Helicobacter globin poses a problem of mixed chemistry. The site to be bound is mostly helical, with glutamates and lysines interspersed among nonpolar residues, so a binder has to cover the greasy parts while leaving each nearby charge either in water or paired with a partner.

The target sequence is: MTKEQITIIKECVPILQKNGESLTKEFYRVLFETYPEVKPMFNKDKQVSGEQPKALALAILMAAKNIENLENTRGFVEKVAKTHISLNVKEEHYPLVGECLLKAIKNLLNPNDKVLKAWEVAYGKIAQFYIDIEKKLYEKQK

The starting binder, a 114-residue nanobody, is: QVQLVESGGGLVQVGGSLRLSCVVSGSDFDDLYVGWYRQAPGKRREMVADIGGEGNANYAGSVKGRFTISRDNAKKTSYLQMNNVKPEDTGVYYCRLGFATEYWGQGTQVTVSS

Predicted complex (target, then binder):
Amino acid sequence: MTKEQITIIKECVPILQKNGESLTKEFYRVLFETYPEVKPMFNKDKQVSGEQPKALALAILMAAKNIENLENTRGFVEKVAKTHISLNVKEEHYPLVGECLLKAIKNLLNPNDKVLKAWEVAYGKIAQFYIDIEKKLYEKQK
Amino acid sequence: QVQLVESGGGLVQVGGSLRLSCVVSGSDFDDLYVGWYRQAPGKRREMVADIGGEGNANYAGSVKGRFTISRDNAKKTSYLQMNNVKPEDTGVYYCRLGFATEYWGQGTQVTVSS
């Protein structure tokens, strides 16, 4: 990520604090409309973690605040990863989530091309951080 | 105007190898996600492999150890090396750039024959 992109993501923090639940509700609306077959998986996640829009909003906010060094979020991410593993979340799900999340950002925040590009790159980094942690946890279960 | 062109598809024997290419024009490439997807007849399009801007690769379970994704940023190109192919690998292979803007190629047909 460039310094400009990092600045853009960090400037989204106040917006995410104010609008995080609305953004994550839009995300789930897009996800279930586009990929109805994943509904049972995400309904189980809601049962385990409580209200899904609030939990996802917190995850997005944590990542945005710490985009310069995602290692600062490792403890939080490890807790989430244990839940993801219990729900059989796999690395192939992350591009699907990214598609729906960025569509939700586009729909609700109407970002310019630079802001959308920054989130494209940021999501790639965030997803890979989760994937790497989840791969290690899956390996320990084997 | 963003364009993605897949190539390298064709007929390949079970256990054989094939290399697919995806050339991107009209966009930045270097820091963007690239994904390879496939669609078999009567099935939905599914992720096969992807690669991030820093070269981190991820694979669907069905292709791990057999397929390798790579990228050449100077040529704005992604490659999918398919080894030890199986009949279930038959389908149209698509590349994708980024997440939100849905830039997709036209696809290239891969047919695995016995």

Residues are numbered sequentially along each chain, not by an antibody scheme. All structures and binding effects here are computed rather than measured, so read each as a prediction. Every mutant is made from, and compared with, the current lead, which at first is the starting nanobody.

The first mutant carries Y33E in CDR1, where the tyrosine rests against target P95. The edit is predicted to impair binding severely. No reliable bound structure emerges, but a carboxylate is plausibly a poor substitute for an aromatic ring beside a nonpolar proline.

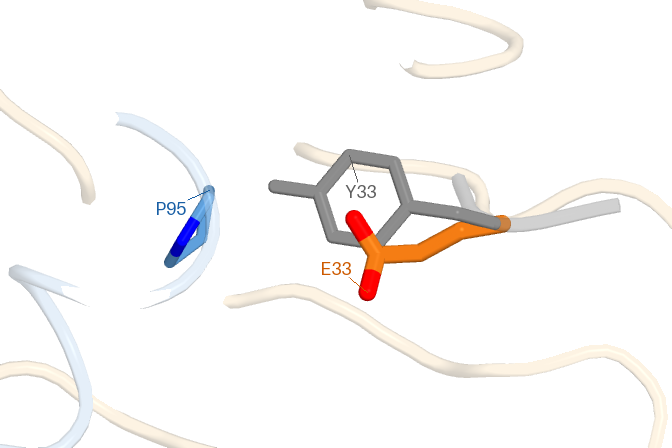
Y33E is overlaid on the lead's pose near target P95, with the old side chain gray, the new one orange and target residues blue. Dashes in these pictures mark polar contacts in a single prediction; the text counts only contacts that most of the models share.

R96H alters a CDR3 arginine that lies against target E99 and forms a salt bridge with it. Predicted affinity is much lower. The mutant's placement is uncertain; histidine is shorter, more rigid and mostly neutral, and this edit alone cannot show which difference matters.

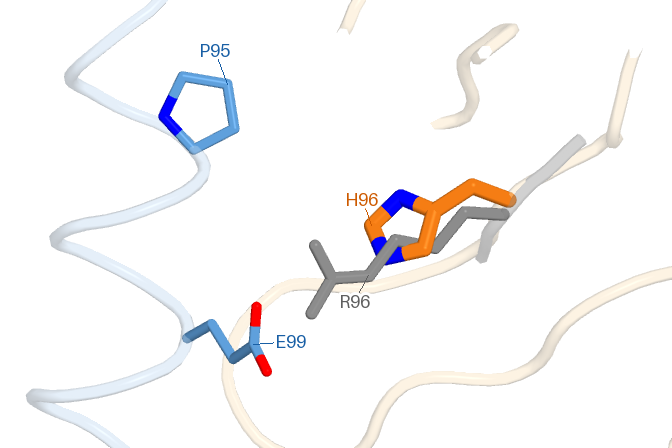
R96H is overlaid on the lead's pose near target P95 and E99.

Y33K puts a positive charge in place of the ring that touches target P95. The predicted loss is large, and no dependable complex results. With both charges faring badly, the likelier cause is removal of the ring or introduction of charge as such.

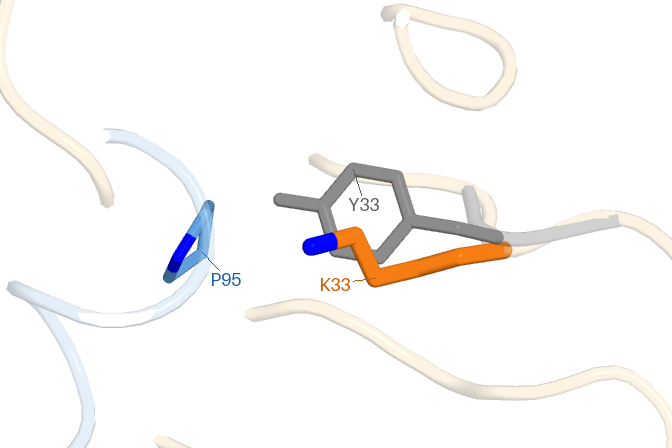
Y33K is overlaid on the lead's pose beside target P95.

G98A adds a methyl group to a CDR3 glycine that only grazes target E120. Predicted binding is sharply reduced. There is no trustworthy structure to inspect, but the loop may lack room for a side chain or need backbone angles that favor glycine.

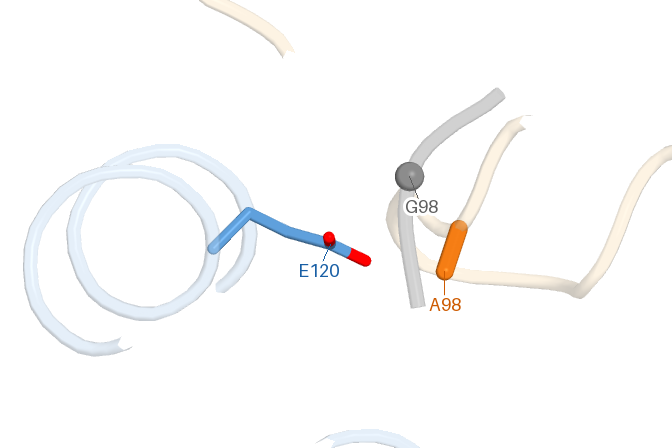
G98A is overlaid on the lead's pose beside target E120.

F99R replaces the CDR3 phenylalanine that nestles among target P95, G98, L102, E120 and Y123, with a backbone hydrogen bond to E120. Predicted affinity falls steeply. The binding geometry is left unresolved, probably because this largely nonpolar hollow repays little of the cost of stripping water from arginine.

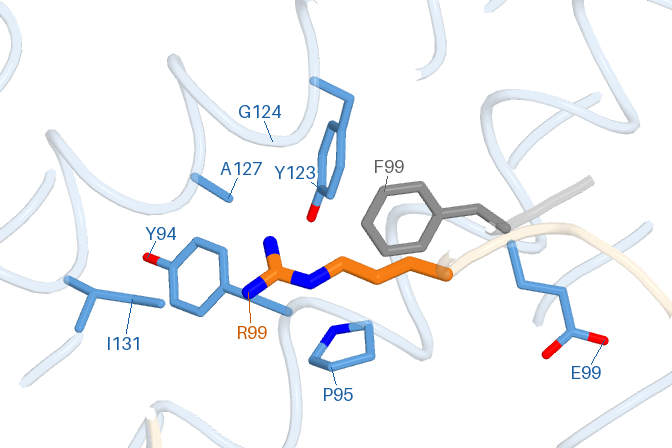
F99R is overlaid on the lead's pose among target residues including P95, E99, Y123 and G124.

R96N exchanges the arginine paired with target E99 for a small, neutral amide. This edit is predicted to improve binding, and the mutant becomes the current lead. N96 itself makes no persistent contact with the target, but the surrounding interface shifts. Binder L32 now touches target E120, binder M47 reaches target P95, and binder Y33 hydrogen-bonds to the backbone of target G124. Meanwhile binder F99 loses contact with target G98, and both F99 and A100 give up their backbone hydrogen bonds to target E120. The arginine's salt bridge is evidently dispensable. Asparagine may let the loops settle more favorably, in a way that the bulkier histidine ring does not.

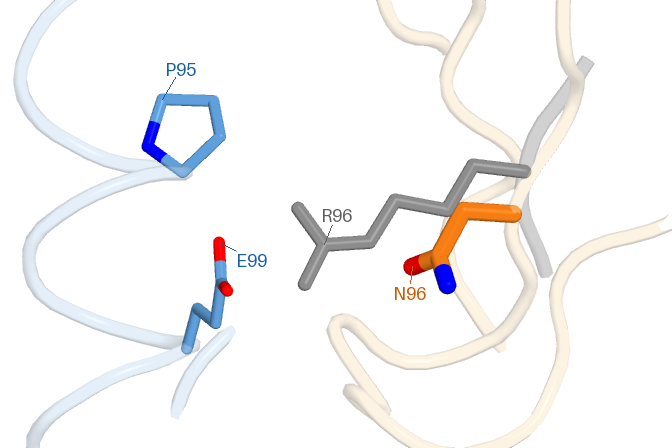
R96N is shown with target P95 and E99.

Y59W enlarges a CDR2 aromatic residue whose backbone hydrogen-bonds to target E91. The result is a large predicted loss, with no well-defined bound arrangement. A backbone contact does not explain this, though the indole might disturb the nanobody's own packing.

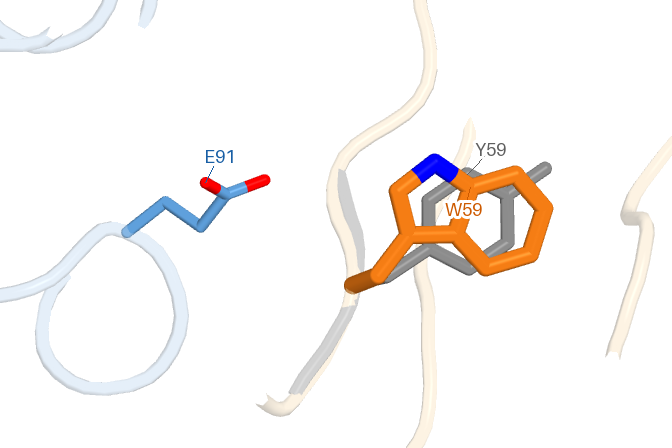
Y59W is overlaid on the lead's pose beside target E91.

N56Q lengthens by one methylene a CDR2 amide that leans on target Q128. Predicted binding is essentially unchanged, and the edit is not kept. Q56 touches the same glutamine, suggesting that either length of amide serves here.

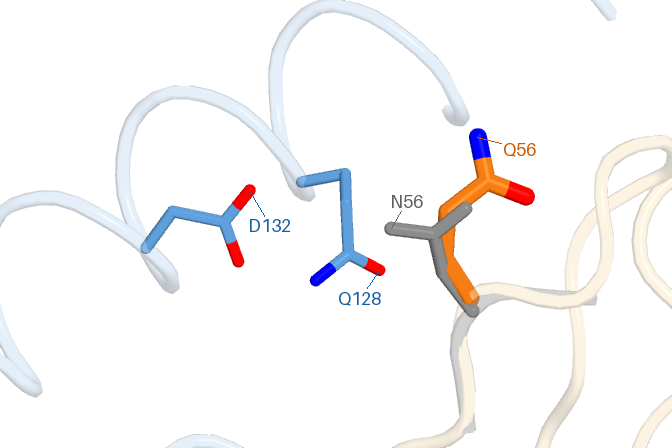
N56Q is shown with target Q128 and D132.

T101D changes a CDR3 threonine that sits against target E99. Predicted affinity is far lower. The complex cannot be modeled with confidence, but repulsion between neighboring carboxylates is one possible contributor.

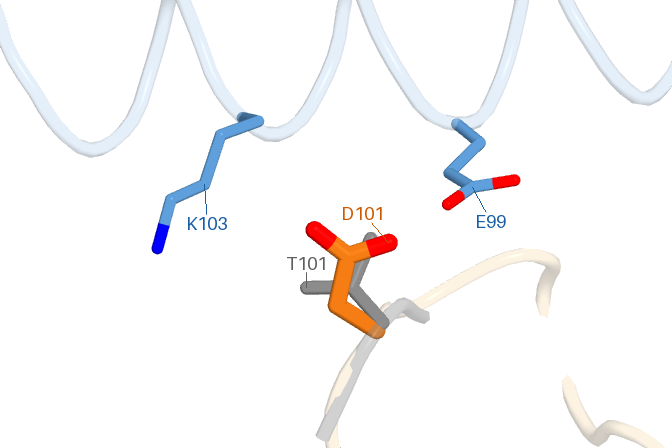
T101D is overlaid on the lead's pose near target E99 and K103.

T101L gives the same position, next to target E99, a larger and wholly nonpolar side chain. It too is predicted to impair binding greatly, again without a settled pose. Repulsion cannot account for both mutants, so threonine's compact branched shape or its hydroxyl probably matters.

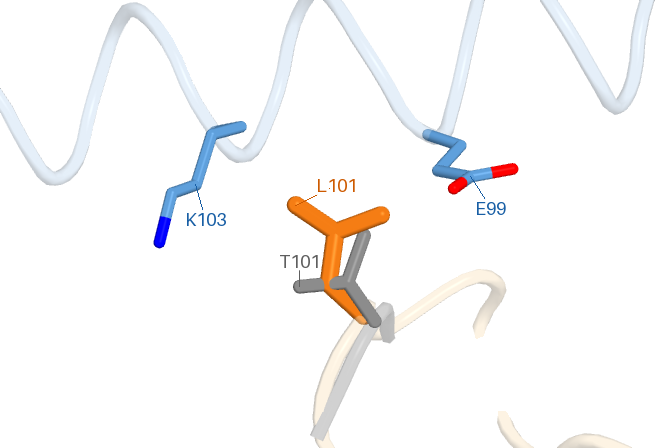
T101L is overlaid on the lead's pose near target E99 and K103.

D31E extends a CDR1 aspartate that contacts target V121. Predicted affinity stays about level, so the current lead retains aspartate. E31 preserves the valine contact and adds a hydrogen bond to target Q5. That bond may bring little net benefit because both groups could otherwise bond to water.

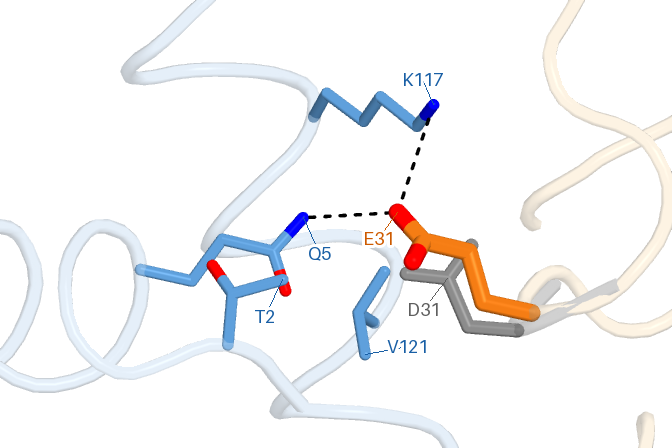
D31E is shown with target T2, Q5, K117 and V121.

G98F places an aromatic ring on the CDR3 glycine, which in the current lead just brushes target L102 and E120. Predicted binding is greatly reduced, and the nanobody finds no convincing placement. Since a methyl group was also poorly tolerated, this position seems to need glycine's smallness or flexibility.

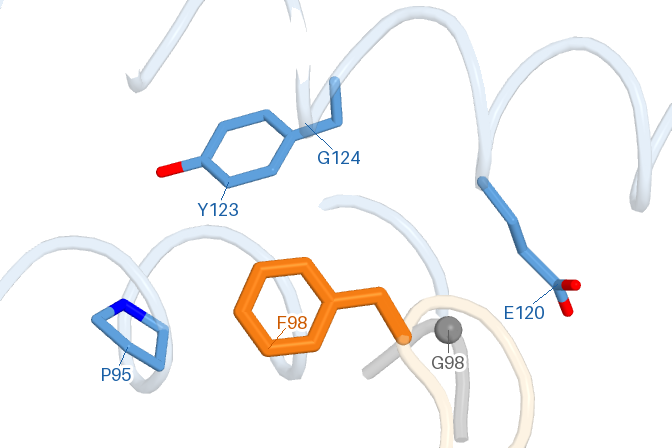
G98F is overlaid on the lead's pose near target P95, E120, Y123 and G124.

A100R introduces a long, positive side chain at a CDR3 alanine that scarcely reaches target E120. Predicted affinity is higher, and this mutant, carrying R96N as well, becomes the current lead. R100 lies along E120 and forms a salt bridge with it. The likely benefit is that a marginal contact becomes a complementary one, with the arginine's length bringing its charge to the carboxylate.

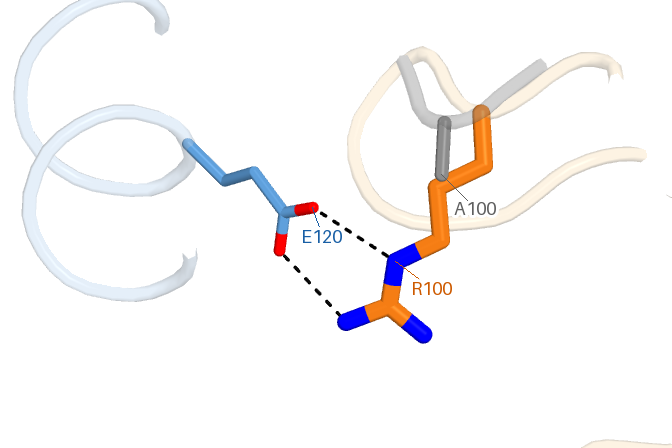
A100R is shown with target E120.

L32V shortens a CDR1 leucine that fits against target K117 and E120. A large predicted loss follows. V32 makes only glancing contact with target E120 and V121, and binder D28 loses both its packing and its salt bridge with target K117. New contacts from binder F99 to target G98 and from binder R100 to target L116 do not compensate. Leucine's reach may be what holds CDR1 in position against this helix.

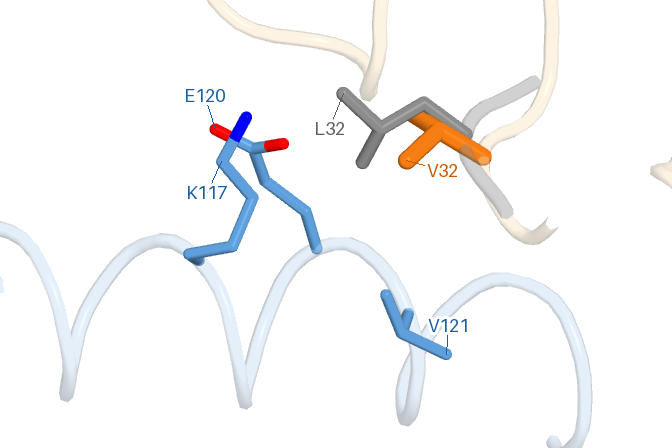
L32V is shown with target K117, E120 and V121.

Y33R replaces a tyrosine that now lies against target G124 and hydrogen-bonds to that residue's backbone and to target Q128. The edit is predicted to impair binding heavily. R33 touches target P95 instead and makes neither hydrogen bond, while binder F99 again picks up target G98 and binder R100 picks up target L116. Together with the glutamate and lysine mutants, this suggests a preference for a neutral ring with a well-placed hydroxyl.

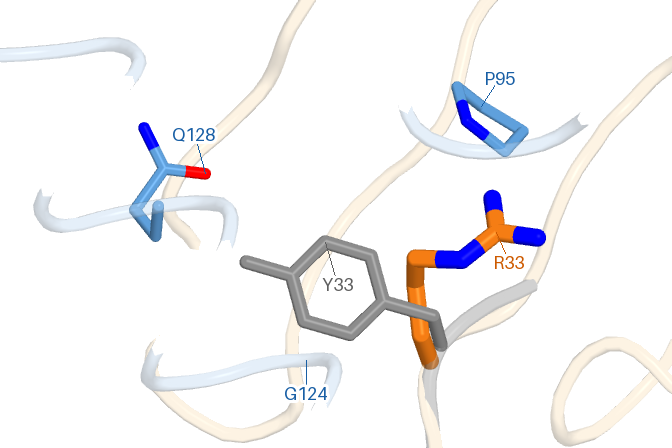
Y33R is shown with target P95, G124 and Q128.

F99M substitutes a flexible, nonpolar chain for the ring seated among target P95, L102, Y123 and G124. Predicted affinity is much lower, and the new contacts cannot be assigned reliably. Hydrophobicity alone appears insufficient, and the hollow probably favors the breadth and rigidity of a ring.

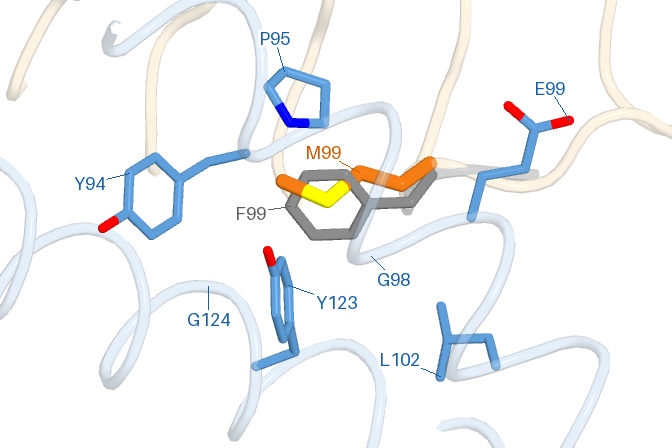
F99M is shown among target residues including P95, L102, Y123 and G124.

F99R returns, now alongside N96 and R100, removing the same ring from target P95, L102, Y123 and G124. Once more predicted binding is sharply reduced, with no credible bound structure. The agreement across two backgrounds supports the idea that this hollow suits phenylalanine far better than a flexible, charged chain.

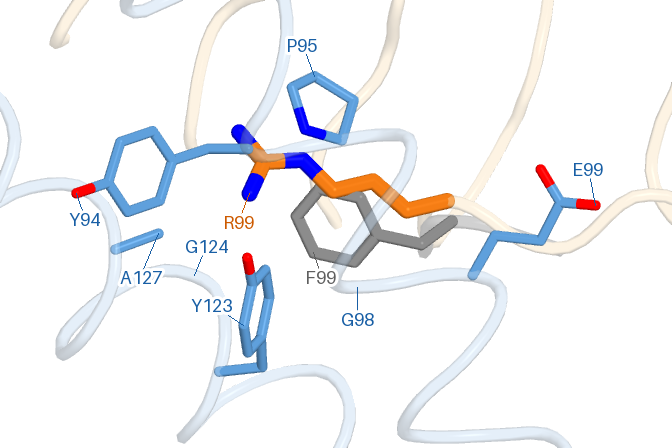
F99R is overlaid on the lead's pose among target residues including P95, G98, Y123 and G124.

The best design overall is the nanobody carrying R96N and A100R. Its predicted binding is much improved over the start, and its interface is modeled with confidence.

Its sequence is: QVQLVESGGGLVQVGGSLRLSCVVSGSDFDDLYVGWYRQAPGKRREMVADIGGEGNANYAGSVKGRFTISRDNAKKTSYLQMNNVKPEDTGVYYCNLGFRTEYWGQGTQVTVSS

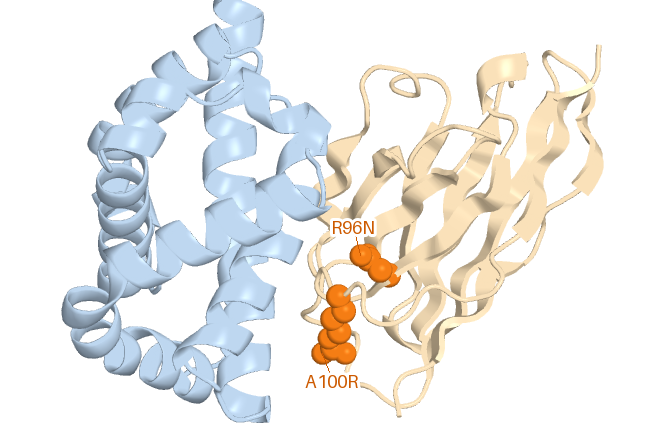
The final complex is shown with the target pale blue, the binder pale orange and the side chains changed by R96N and A100R as orange spheres.

For this target, the predictions favor an aromatic center surrounded by matched charges. Binder F99 fills the hollow formed by target P95, L102, Y123 and G124, while binder Y33 covers target G124 and hydrogen-bonds to its backbone and to Q128. Binder L32 supplies nonpolar reach toward target K117 and E120. In CDR3, the preferred residues are a small neutral amide at 96, glycine at 98, arginine at 100 to pair with target E120, and threonine at 101 against target E99.

Around this center, the modeled salt bridges join binder D28 and D31 to target K117 and binder E54 to target K125, while binder R44, R45 and K64 pair with target E37, E99 and E91, respectively. Binder N58 hydrogen-bonds to target Q128 and K135, and binder M47 covers target E92 and P95. Of these binder positions only 31 was edited, so the importance of the others is inferred from structure alone.

The predictions tolerate an extra methylene at binder positions 31 and 56 but do not reward it. They argue against charged residues at 33, methionine or arginine at 99, valine at 32, tryptophan at 59, histidine at 96, an added side chain at 98, and aspartate or leucine at 101. They also favor judging each salt bridge by its setting, since predicted affinity rises both on removing one at binder position 96 and on adding one at 100.